Biochemist: An isoleucine flanked by an arginine and a lysine marks this helical site on the C-terminal domain of a Bacillota transcriptional regulatory protein.

The target is: MKSNLGIKIDYDSHSVYIDGISIDLTPKEFELLYYFVENEGKILSREQILNRVWGYEYLGSPRTVDTHIYRLRIKLGNKADYINAVWGLGYKFEIKK

The starting 94-residue minibinder is: NIEKEMEKIFNEIKEKALKIKFKSEDELDMAMEKIFMYLVKQVQKRAKSRKEFIKVMVKQLKKLRDLEAEIGLKQFPGYEPEYDEEFDKEYPFQ

Co-folded model of the target and the binder:
């Protein structure tokens, strides 16, 4: 179980809580959030994210990473700004405040 | 009303963005990221609840994707707009 201030993730039950309130994530959105939280403070490239969450056999557009991050940010609500693009490098998850 | 305020904000952004000549698809992507995060901050300041934040941001994201497609198709040969059928099914209202 991963728990940051305000975000609680239970990998075994695929449950996510924001400030104690359960949020509904698709399987991809959950895996994406978990990967980010597991690597808090580290820059993850689109390729790293794609391989980890979609697998190396994924044949679609790498832009699916970007679309899923936008969707995830919306569902994070007041935590949306915890995931930020690092131009030319990828994305980083950081707890603010 | 937050929806009217955000409509005004988005229209101002759209007007400015449509005048920009982007050097590459990467530059367009960065601009869209910056706009998205700006919209997040504006909705965070105004939304009274998590439910309202999501509702308003879903509309903003859909409009932003339309804007990106308009710019990309106009400025880059072979540009292929990406749409998100799963997201549109989850949030069917515009």
């Amino acid at each position: 179980m991963k728990s940051n201030l305000g975000i609680k993730i239970d990998y075994d039950s695929h449950s996510v809580y924001i400030d104690g309130i359960s949020i509904d994530l698709t399987p991809k959105e959950f895996e994406l959030l978990y990967y980010f939280v597991e690597n808090e403070g580290k820059i993850l490239s689109r390729e790293q994210i794609l391989n980890r969450v979609w697998g190396y056999e994924y044949l679609g557009s790498p832009r699916t990473v970007d679309t899923h991050i936008y969707r995830l940010r919306i569902k994070l609500g007041n935590k949306a700004d915890y995931i930020n693009a690092v131009w030319g490098l990828g994305y980083k998850f950081e707890i603010k405040k | 009303n937050i929806e009217k305020e955000m409509e005004k904000i988005f229209n101002e952004i759209k007007e400015k963005a449509l005048k920009i000549k982007f050097k590459s698809e990467d530059e367009l992507d960065m601009a869209m990221e910056k706009i998205f995060m700006y919209l997040v901050k504006q909705v965070q300041k105004r939304a009274k609840s998590r439910k309202e934040f999501i509702k308003v941001m879903v509309k903003q994201l859909k409009k932003l994707r339309d804007l990106e497609a308009e710019i990309g198709l106009k400025q880059f040969p072979g540009y292929e707009p990406e749409y998100d059928e799963e997201f549109d099914k989850e949030y069917p209202f515009q």

Structural biologist: That is the target's Ile74, near its Tyr70, Arg71 and Arg73. All structures and outcomes here are computed, not measured, with effects judged by comparing predicted interfaces. Replacements are always in the binder, and the partners they contact belong to the target.

Biochemist: What does leucine 61 to phenylalanine do, in helix 3?

Structural biologist: It is predicted to boost binding and becomes the best design so far. Both side chains lie against Tyr70 and Ile74, and the binder's Phe87 now reaches Ile74 too. The ring may cover this nonpolar patch more fully in this setting.

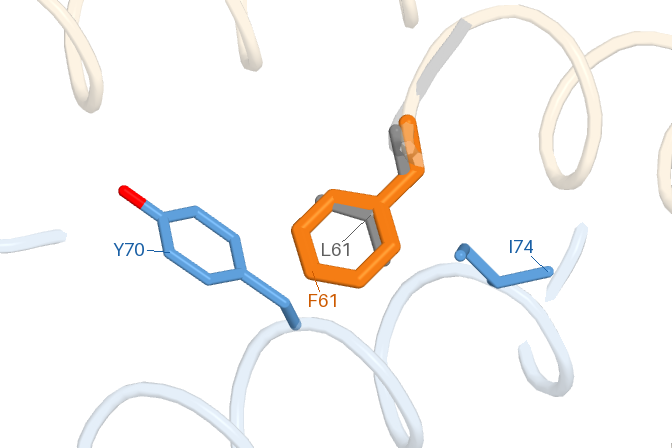
Leucine 61 to phenylalanine beside Tyr70 and Ile74, with the old side chain gray, the new one orange and target residues blue. The close-ups each come from a single predicted structure, whose polar contacts are dashed; the discussion ignores those that don't recur across predictions.

Biochemist: And glutamate 33 to asparagine, in helix 2?

Structural biologist: This mutant underperforms in silico. Glu33 forms a salt bridge with Arg73 and a hydrogen bond to the Ala85 backbone. Shorter, neutral asparagine bonds to Tyr70 instead, apparently a poor exchange.

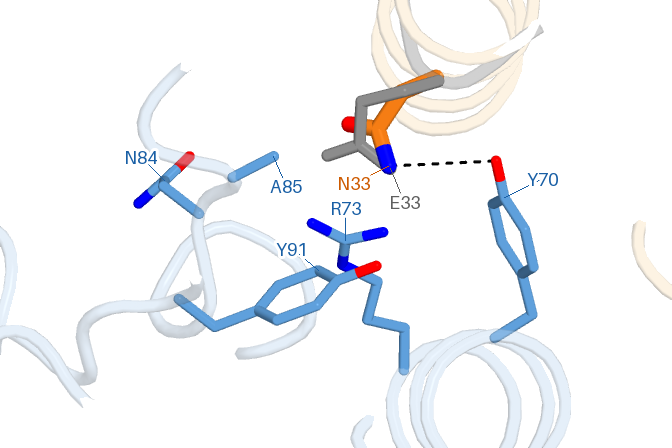
Glutamate 33 to asparagine, with the target's Tyr70, Arg73 and Ala85.

Biochemist: What about glutamate 27 to methionine with phenylalanine 87 to leucine?

Structural biologist: The pair is expected to reduce affinity. Glu27 only grazes the target's Trp87, and methionine finds no lasting partner. In helix 4, the binder's Phe87 rests against Arg71 and Ile74, whereas leucine just brushes Arg71. That lost coverage may matter, though neither replacement is isolated.

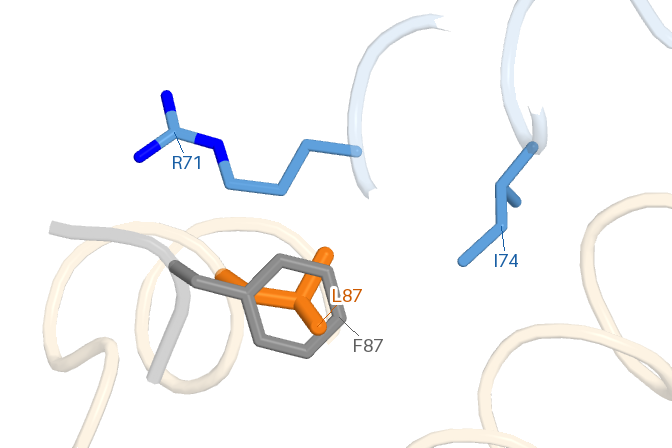
Phenylalanine 87 to leucine, with the target's Arg71 and Ile74.

Biochemist: Suppose phenylalanine 87 to arginine comes with tyrosine 91 to tryptophan?

Structural biologist: That mutant is far less likely to bind, by the model, and cannot be placed reliably, so its contacts are unknown. The original loop residue Tyr91 hardly meets Lys75. An arginine near the target's Arg71 could be repelled, but that is conjecture.

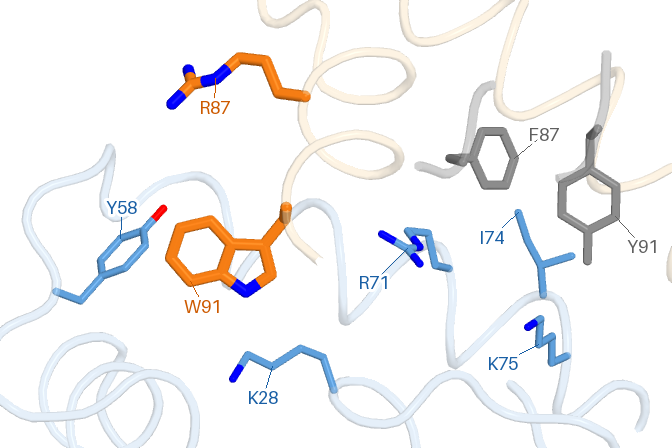
Phenylalanine 87 to arginine and tyrosine 91 to tryptophan, laid onto the earlier design's pose near the target's Arg71, Ile74 and Lys75.

Biochemist: How does glutamate 82 to aspartate fare, in the loop?

Structural biologist: Predicted binding is essentially unchanged, and Glu82 stays. Aspartate turns simple contact with Arg63 into a salt bridge, while the binder's Glu33 loses its hydrogen bond to Ala85. An added ion pair need not bring a net gain.

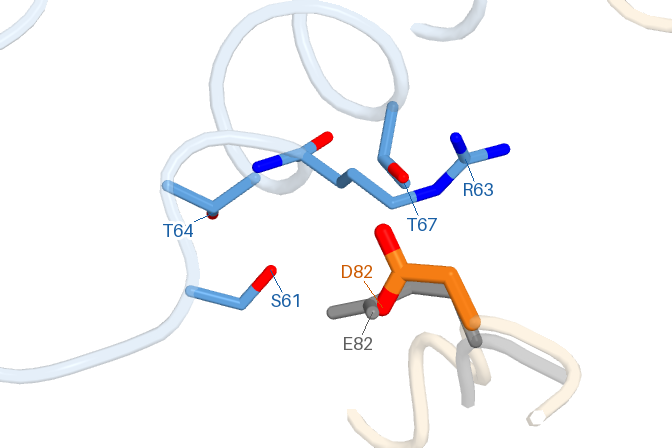
Glutamate 82 to aspartate, with the target's Ser61, Arg63, Thr64 and Thr67.

Biochemist: And valine 40 to histidine with glutamate 68 to histidine?

Structural biologist: Together they are predicted to stabilize the complex, giving a new best design so far. In helix 2, Val40 touches only Ala80, while histidine also meets Gly77 and hydrogen-bonds to the Arg73 backbone. In helix 3, position 68 gives up its salt bridge with Arg63, and the binder's Asp29 gains one with Arg46. The reach of His40 is a plausible cause, but the credit is shared.

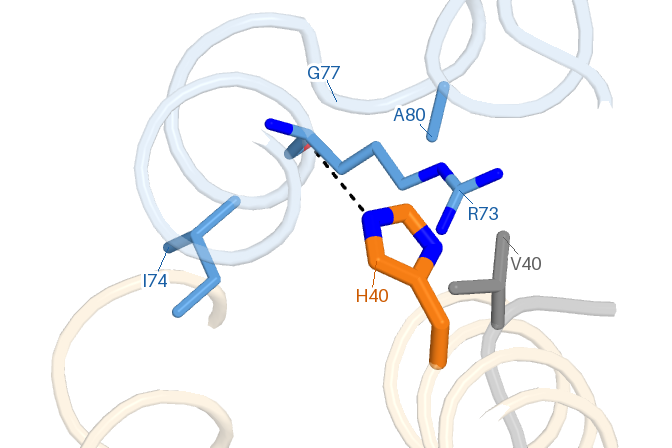
Valine 40 to histidine, with the target's Arg73, Ile74, Gly77 and Ala80.

Biochemist: What of histidine 40 to serine with glutamine 44 to tyrosine?

Structural biologist: Here the model expects sharply reduced affinity. Serine loses the backbone bond and scarcely reaches Gly77 or Ala80, while tyrosine sits against Asn78 as glutamine does. This suggests position 40 needs some size, although tyrosine may contribute.

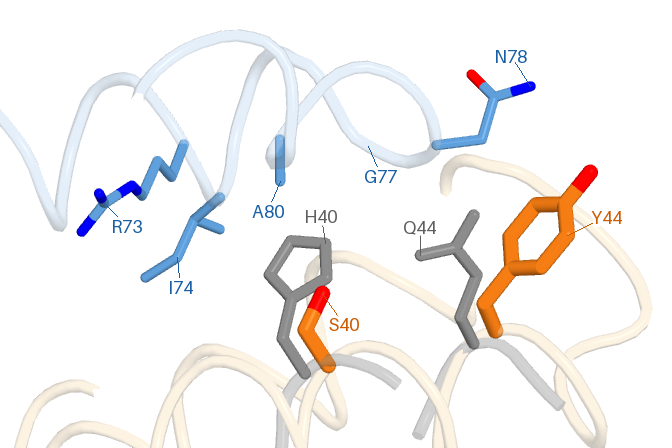
Histidine 40 to serine and glutamine 44 to tyrosine, with the target's Arg73, Gly77, Asn78 and Ala80.

Biochemist: Take glutamate 27 to isoleucine with glutamate 33 to tyrosine.

Structural biologist: The combination underperforms badly in silico, and its placement is too uncertain to read contacts. Glu27 is marginal to the interface, so I suspect the loss of the Glu33 bridge to Arg73, consistent with the asparagine result.

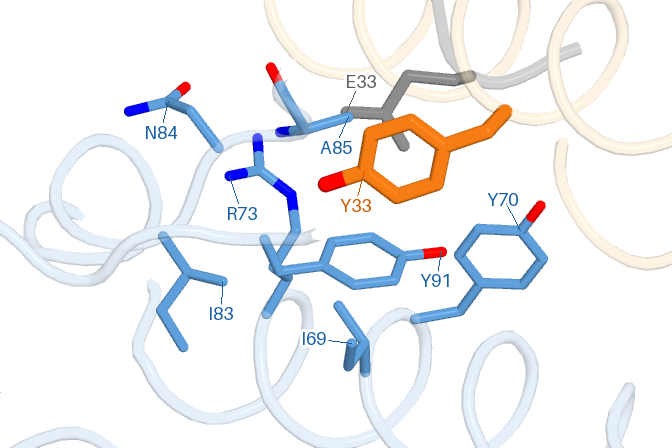
Glutamate 33 to tyrosine, with the target's Tyr70, Arg73 and Ala85.

Biochemist: And glutamate 80 to aspartate with glutamate 86 to leucine?

Structural biologist: They are predicted to diminish binding. Either acid at loop position 80 only skims Arg63. In helix 4, leucine cannot keep the salt bridge from Glu86 to Arg71, which seems the likelier cost.

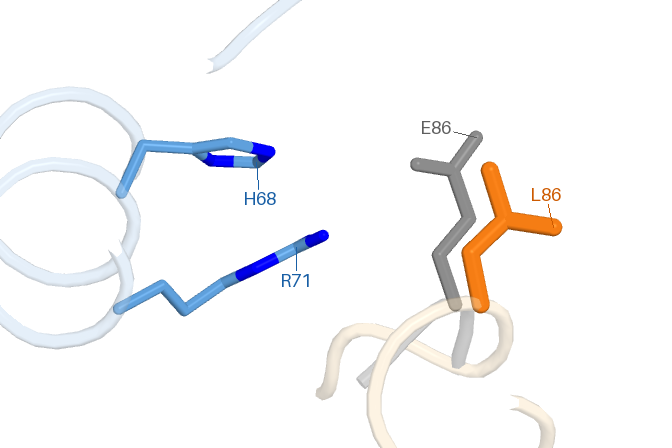
Glutamate 86 to leucine, with the target's His68 and Arg71.

Biochemist: What happens with phenylalanine 53 to tryptophan, in helix 3?

Structural biologist: The model makes it less likely to bind. Phe53 lies against Ile74, but tryptophan meets Gly77 instead, and the binder's Met57 loses Ile74 as well. The larger ring seems to disrupt the cluster around that isoleucine.

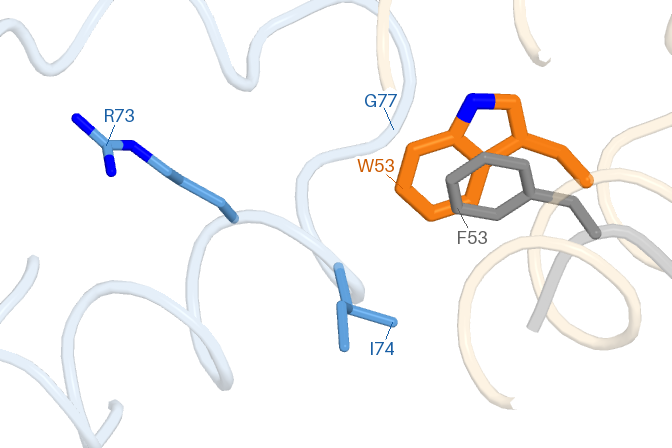
Phenylalanine 53 to tryptophan, with the target's Arg73, Ile74 and Gly77.

Biochemist: And aspartate 84 to tyrosine, in the loop?

Structural biologist: It is predicted to destabilize the complex severely. Asp84 nestles against Arg71 in a salt bridge. Tyrosine contacts Thr67 instead, and the binder's Phe87 loses Ile74. Arg71 appears to need its acidic partner.

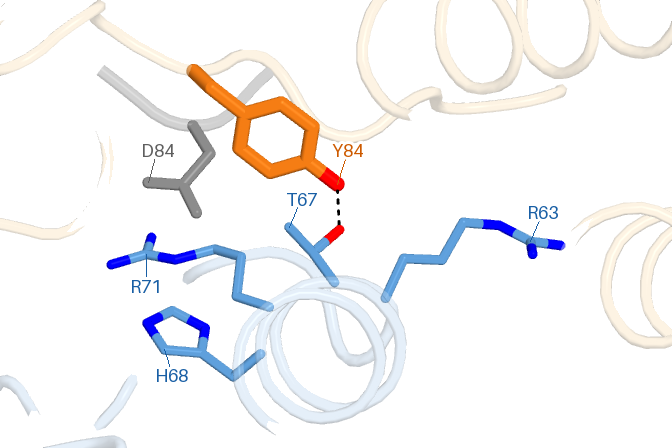
Aspartate 84 to tyrosine, with the target's Thr67 and Arg71.

Biochemist: How about phenylalanine 36 to alanine, in helix 2?

Structural biologist: Expected affinity falls steeply. The ring spans Tyr70, Arg73 and Ile74, while alanine reaches only Tyr70. That probably leaves a central gap, which new polar contacts elsewhere fail to offset.

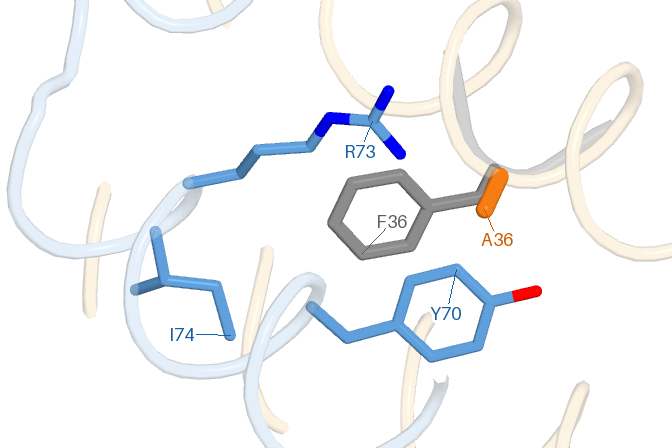
Phenylalanine 36 to alanine, with the target's Tyr70, Arg73 and Ile74.

Biochemist: What about phenylalanine 61 to leucine with tyrosine 79 to phenylalanine?

Structural biologist: This mutant outperforms the best design so far in silico and takes its place. Leucine keeps Tyr70 and Ile74, and loop position 79 still leans on Arg63 without its hydroxyl. The binder's Phe87 loses Ile74, so the contacts don't explain the gain. Phenylalanine beats leucine at 61 in the earlier background, so either Phe79 compensates or the preference depends on context.

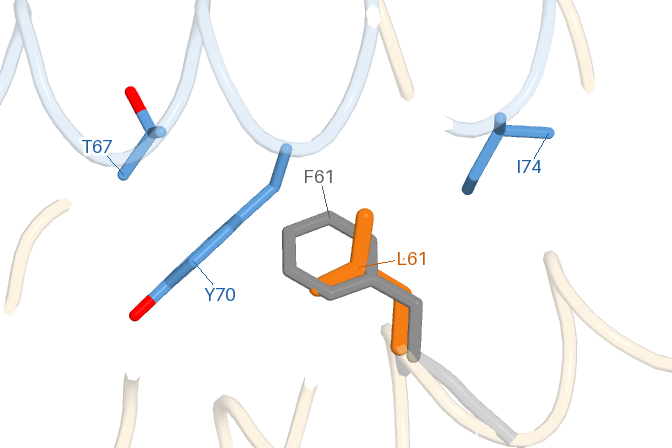
Phenylalanine 61 to leucine, with the target's Thr67, Tyr70 and Ile74.

Biochemist: And leucine 61 to isoleucine with glutamate 86 to valine?

Structural biologist: Predicted binding is greatly diminished. Isoleucine holds Ile74 but loses Tyr70, which both leucine and phenylalanine reach. Valine gives up Thr26 and the salt bridge to Arg71. Either could be responsible.

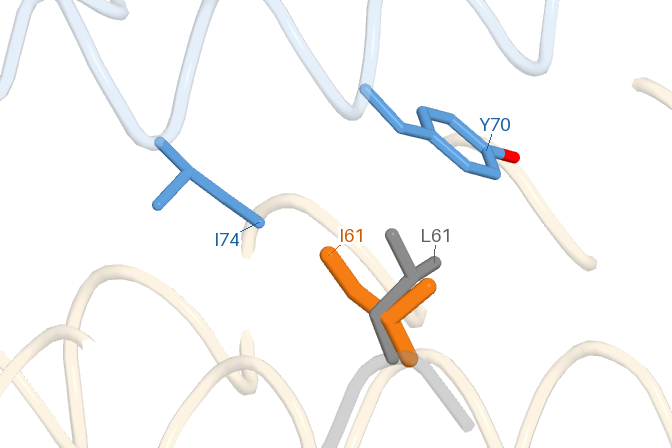
Leucine 61 to isoleucine, with the target's Tyr70 and Ile74.

Biochemist: What does glutamate 33 to arginine do?

Structural biologist: By the model, it is much less likely to bind. Arginine pairs with Asp66 and contacts the target's Tyr70 and Tyr91, but abandons Arg73 and brings positive charge near Arg46. Every replacement here removes the acid, which points to its importance.

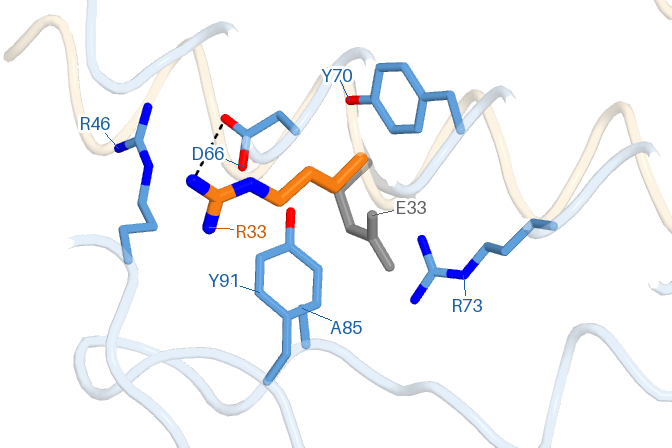
Glutamate 33 to arginine, with the target's Arg46, Asp66, Arg73 and Tyr91.

Biochemist: And aspartate 26 to valine, in helix 2?

Structural biologist: A large drop in affinity is expected. Asp26 forms a salt bridge with Arg46, whereas valine has no stable partner. Charge pairing seems important even this far from Ile74.

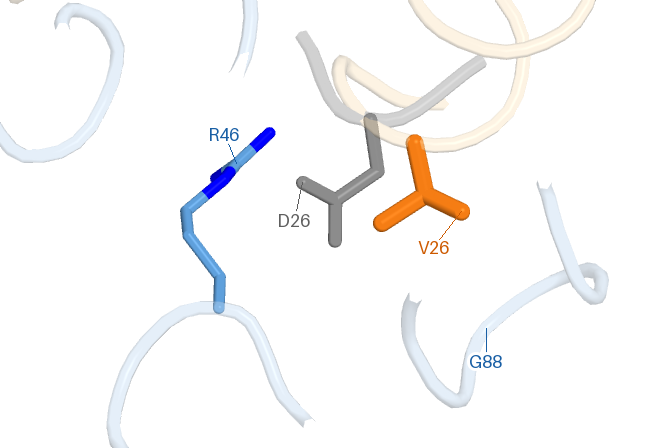
Aspartate 26 to valine, with the target's Arg46 and Gly88.

Biochemist: How does methionine 37 to leucine fare, in the same helix?

Structural biologist: It underperforms by a wide margin in silico. Methionine lies along Arg73 and extends to Asp81, while leucine keeps only Arg73. A long, flexible chain probably fits better than a branched one.

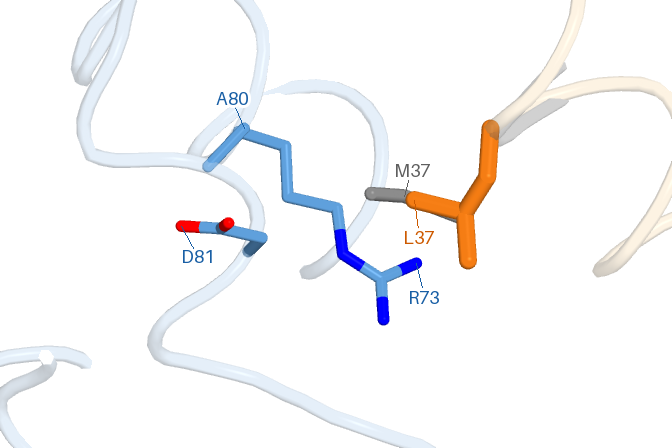
Methionine 37 to leucine, with the target's Arg73, Ala80 and Asp81.

Biochemist: And aspartate 29 to tryptophan, also in helix 2?

Structural biologist: The model predicts a less stable complex. Asp29 bridges Arg46 and Arg63, despite lying near the like-charged Asp66. Tryptophan touches the target's Arg46, Ala85 and Tyr91 and hydrogen-bonds to Asp66, but those bridges vanish, as does the one from the binder's Glu25 to Arg63. Broader contact apparently cannot replace them.

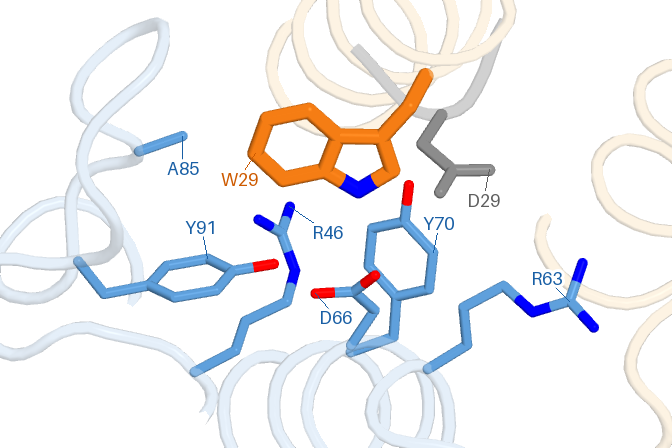
Aspartate 29 to tryptophan, with the target's Arg46, Arg63, Asp66 and Tyr91.

Biochemist: What about glutamate 25 to leucine with phenylalanine 87 to tyrosine?

Structural biologist: They are predicted to diminish binding heavily. In helix 2, leucine forfeits the salt bridge to Arg63, while tyrosine rests on Arg71 just as phenylalanine does. The lost charge is the clearer suspect, though the hydroxyl may also matter.

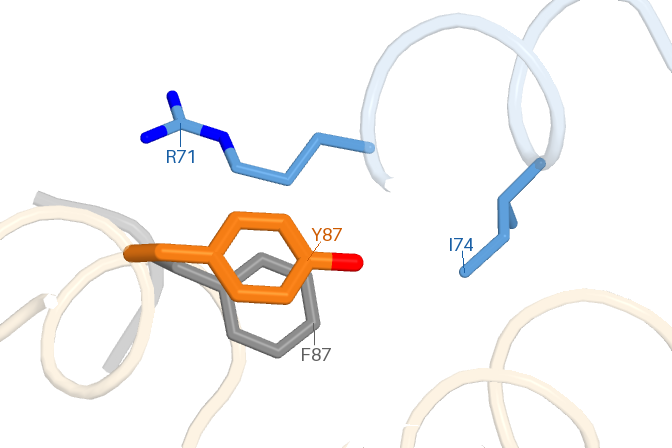
Phenylalanine 87 to tyrosine, with the target's Arg71 and Ile74.

Biochemist: Which design comes out best overall?

Structural biologist: The one carrying valine 40 to histidine, glutamate 68 to histidine and tyrosine 79 to phenylalanine, with Leu61 restored. It far outperforms the start in silico, and its interface is predicted with confidence.

Its sequence is: NIEKEMEKIFNEIKEKALKIKFKSEDELDMAMEKIFMYLHKQVQKRAKSRKEFIKVMVKQLKKLRDLHAEIGLKQFPGFEPEYDEEFDKEYPFQ

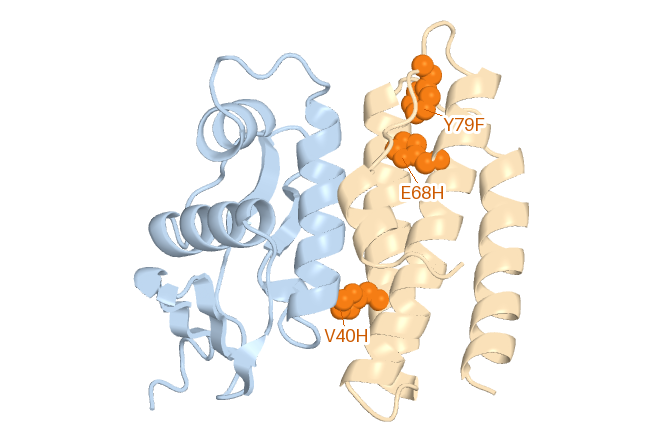
The final complex, with the target pale blue, the binder pale orange and side chains that differ from the start as orange spheres.

Biochemist: So what does this target want from a binder?

Structural biologist: The predictions favor a fitted nonpolar center surrounded by acids. The binder's Phe36, Phe53, Ile54, Met57 and Leu61 gather around the target's Ile74, with positions 36 and 61 also covering Tyr70. Leucine or phenylalanine can serve at 61. Beside them, the favored design has a long methionine at 37 and a histidine at 40 that reaches the target's backbone.

Around this center, the binder's Glu33 pairs with Arg73, Asp26 and Asp29 with Arg46, Glu25 and Asp29 with Arg63, and Asp84 and Glu86 with Arg71, which also meets Phe87. The evidence is cleanest at 26, 29, 33 and 84, each replaced alone. The predictions argue against neutralizing or reversing those charges, shrinking Phe36, enlarging Phe53 or branching position 37.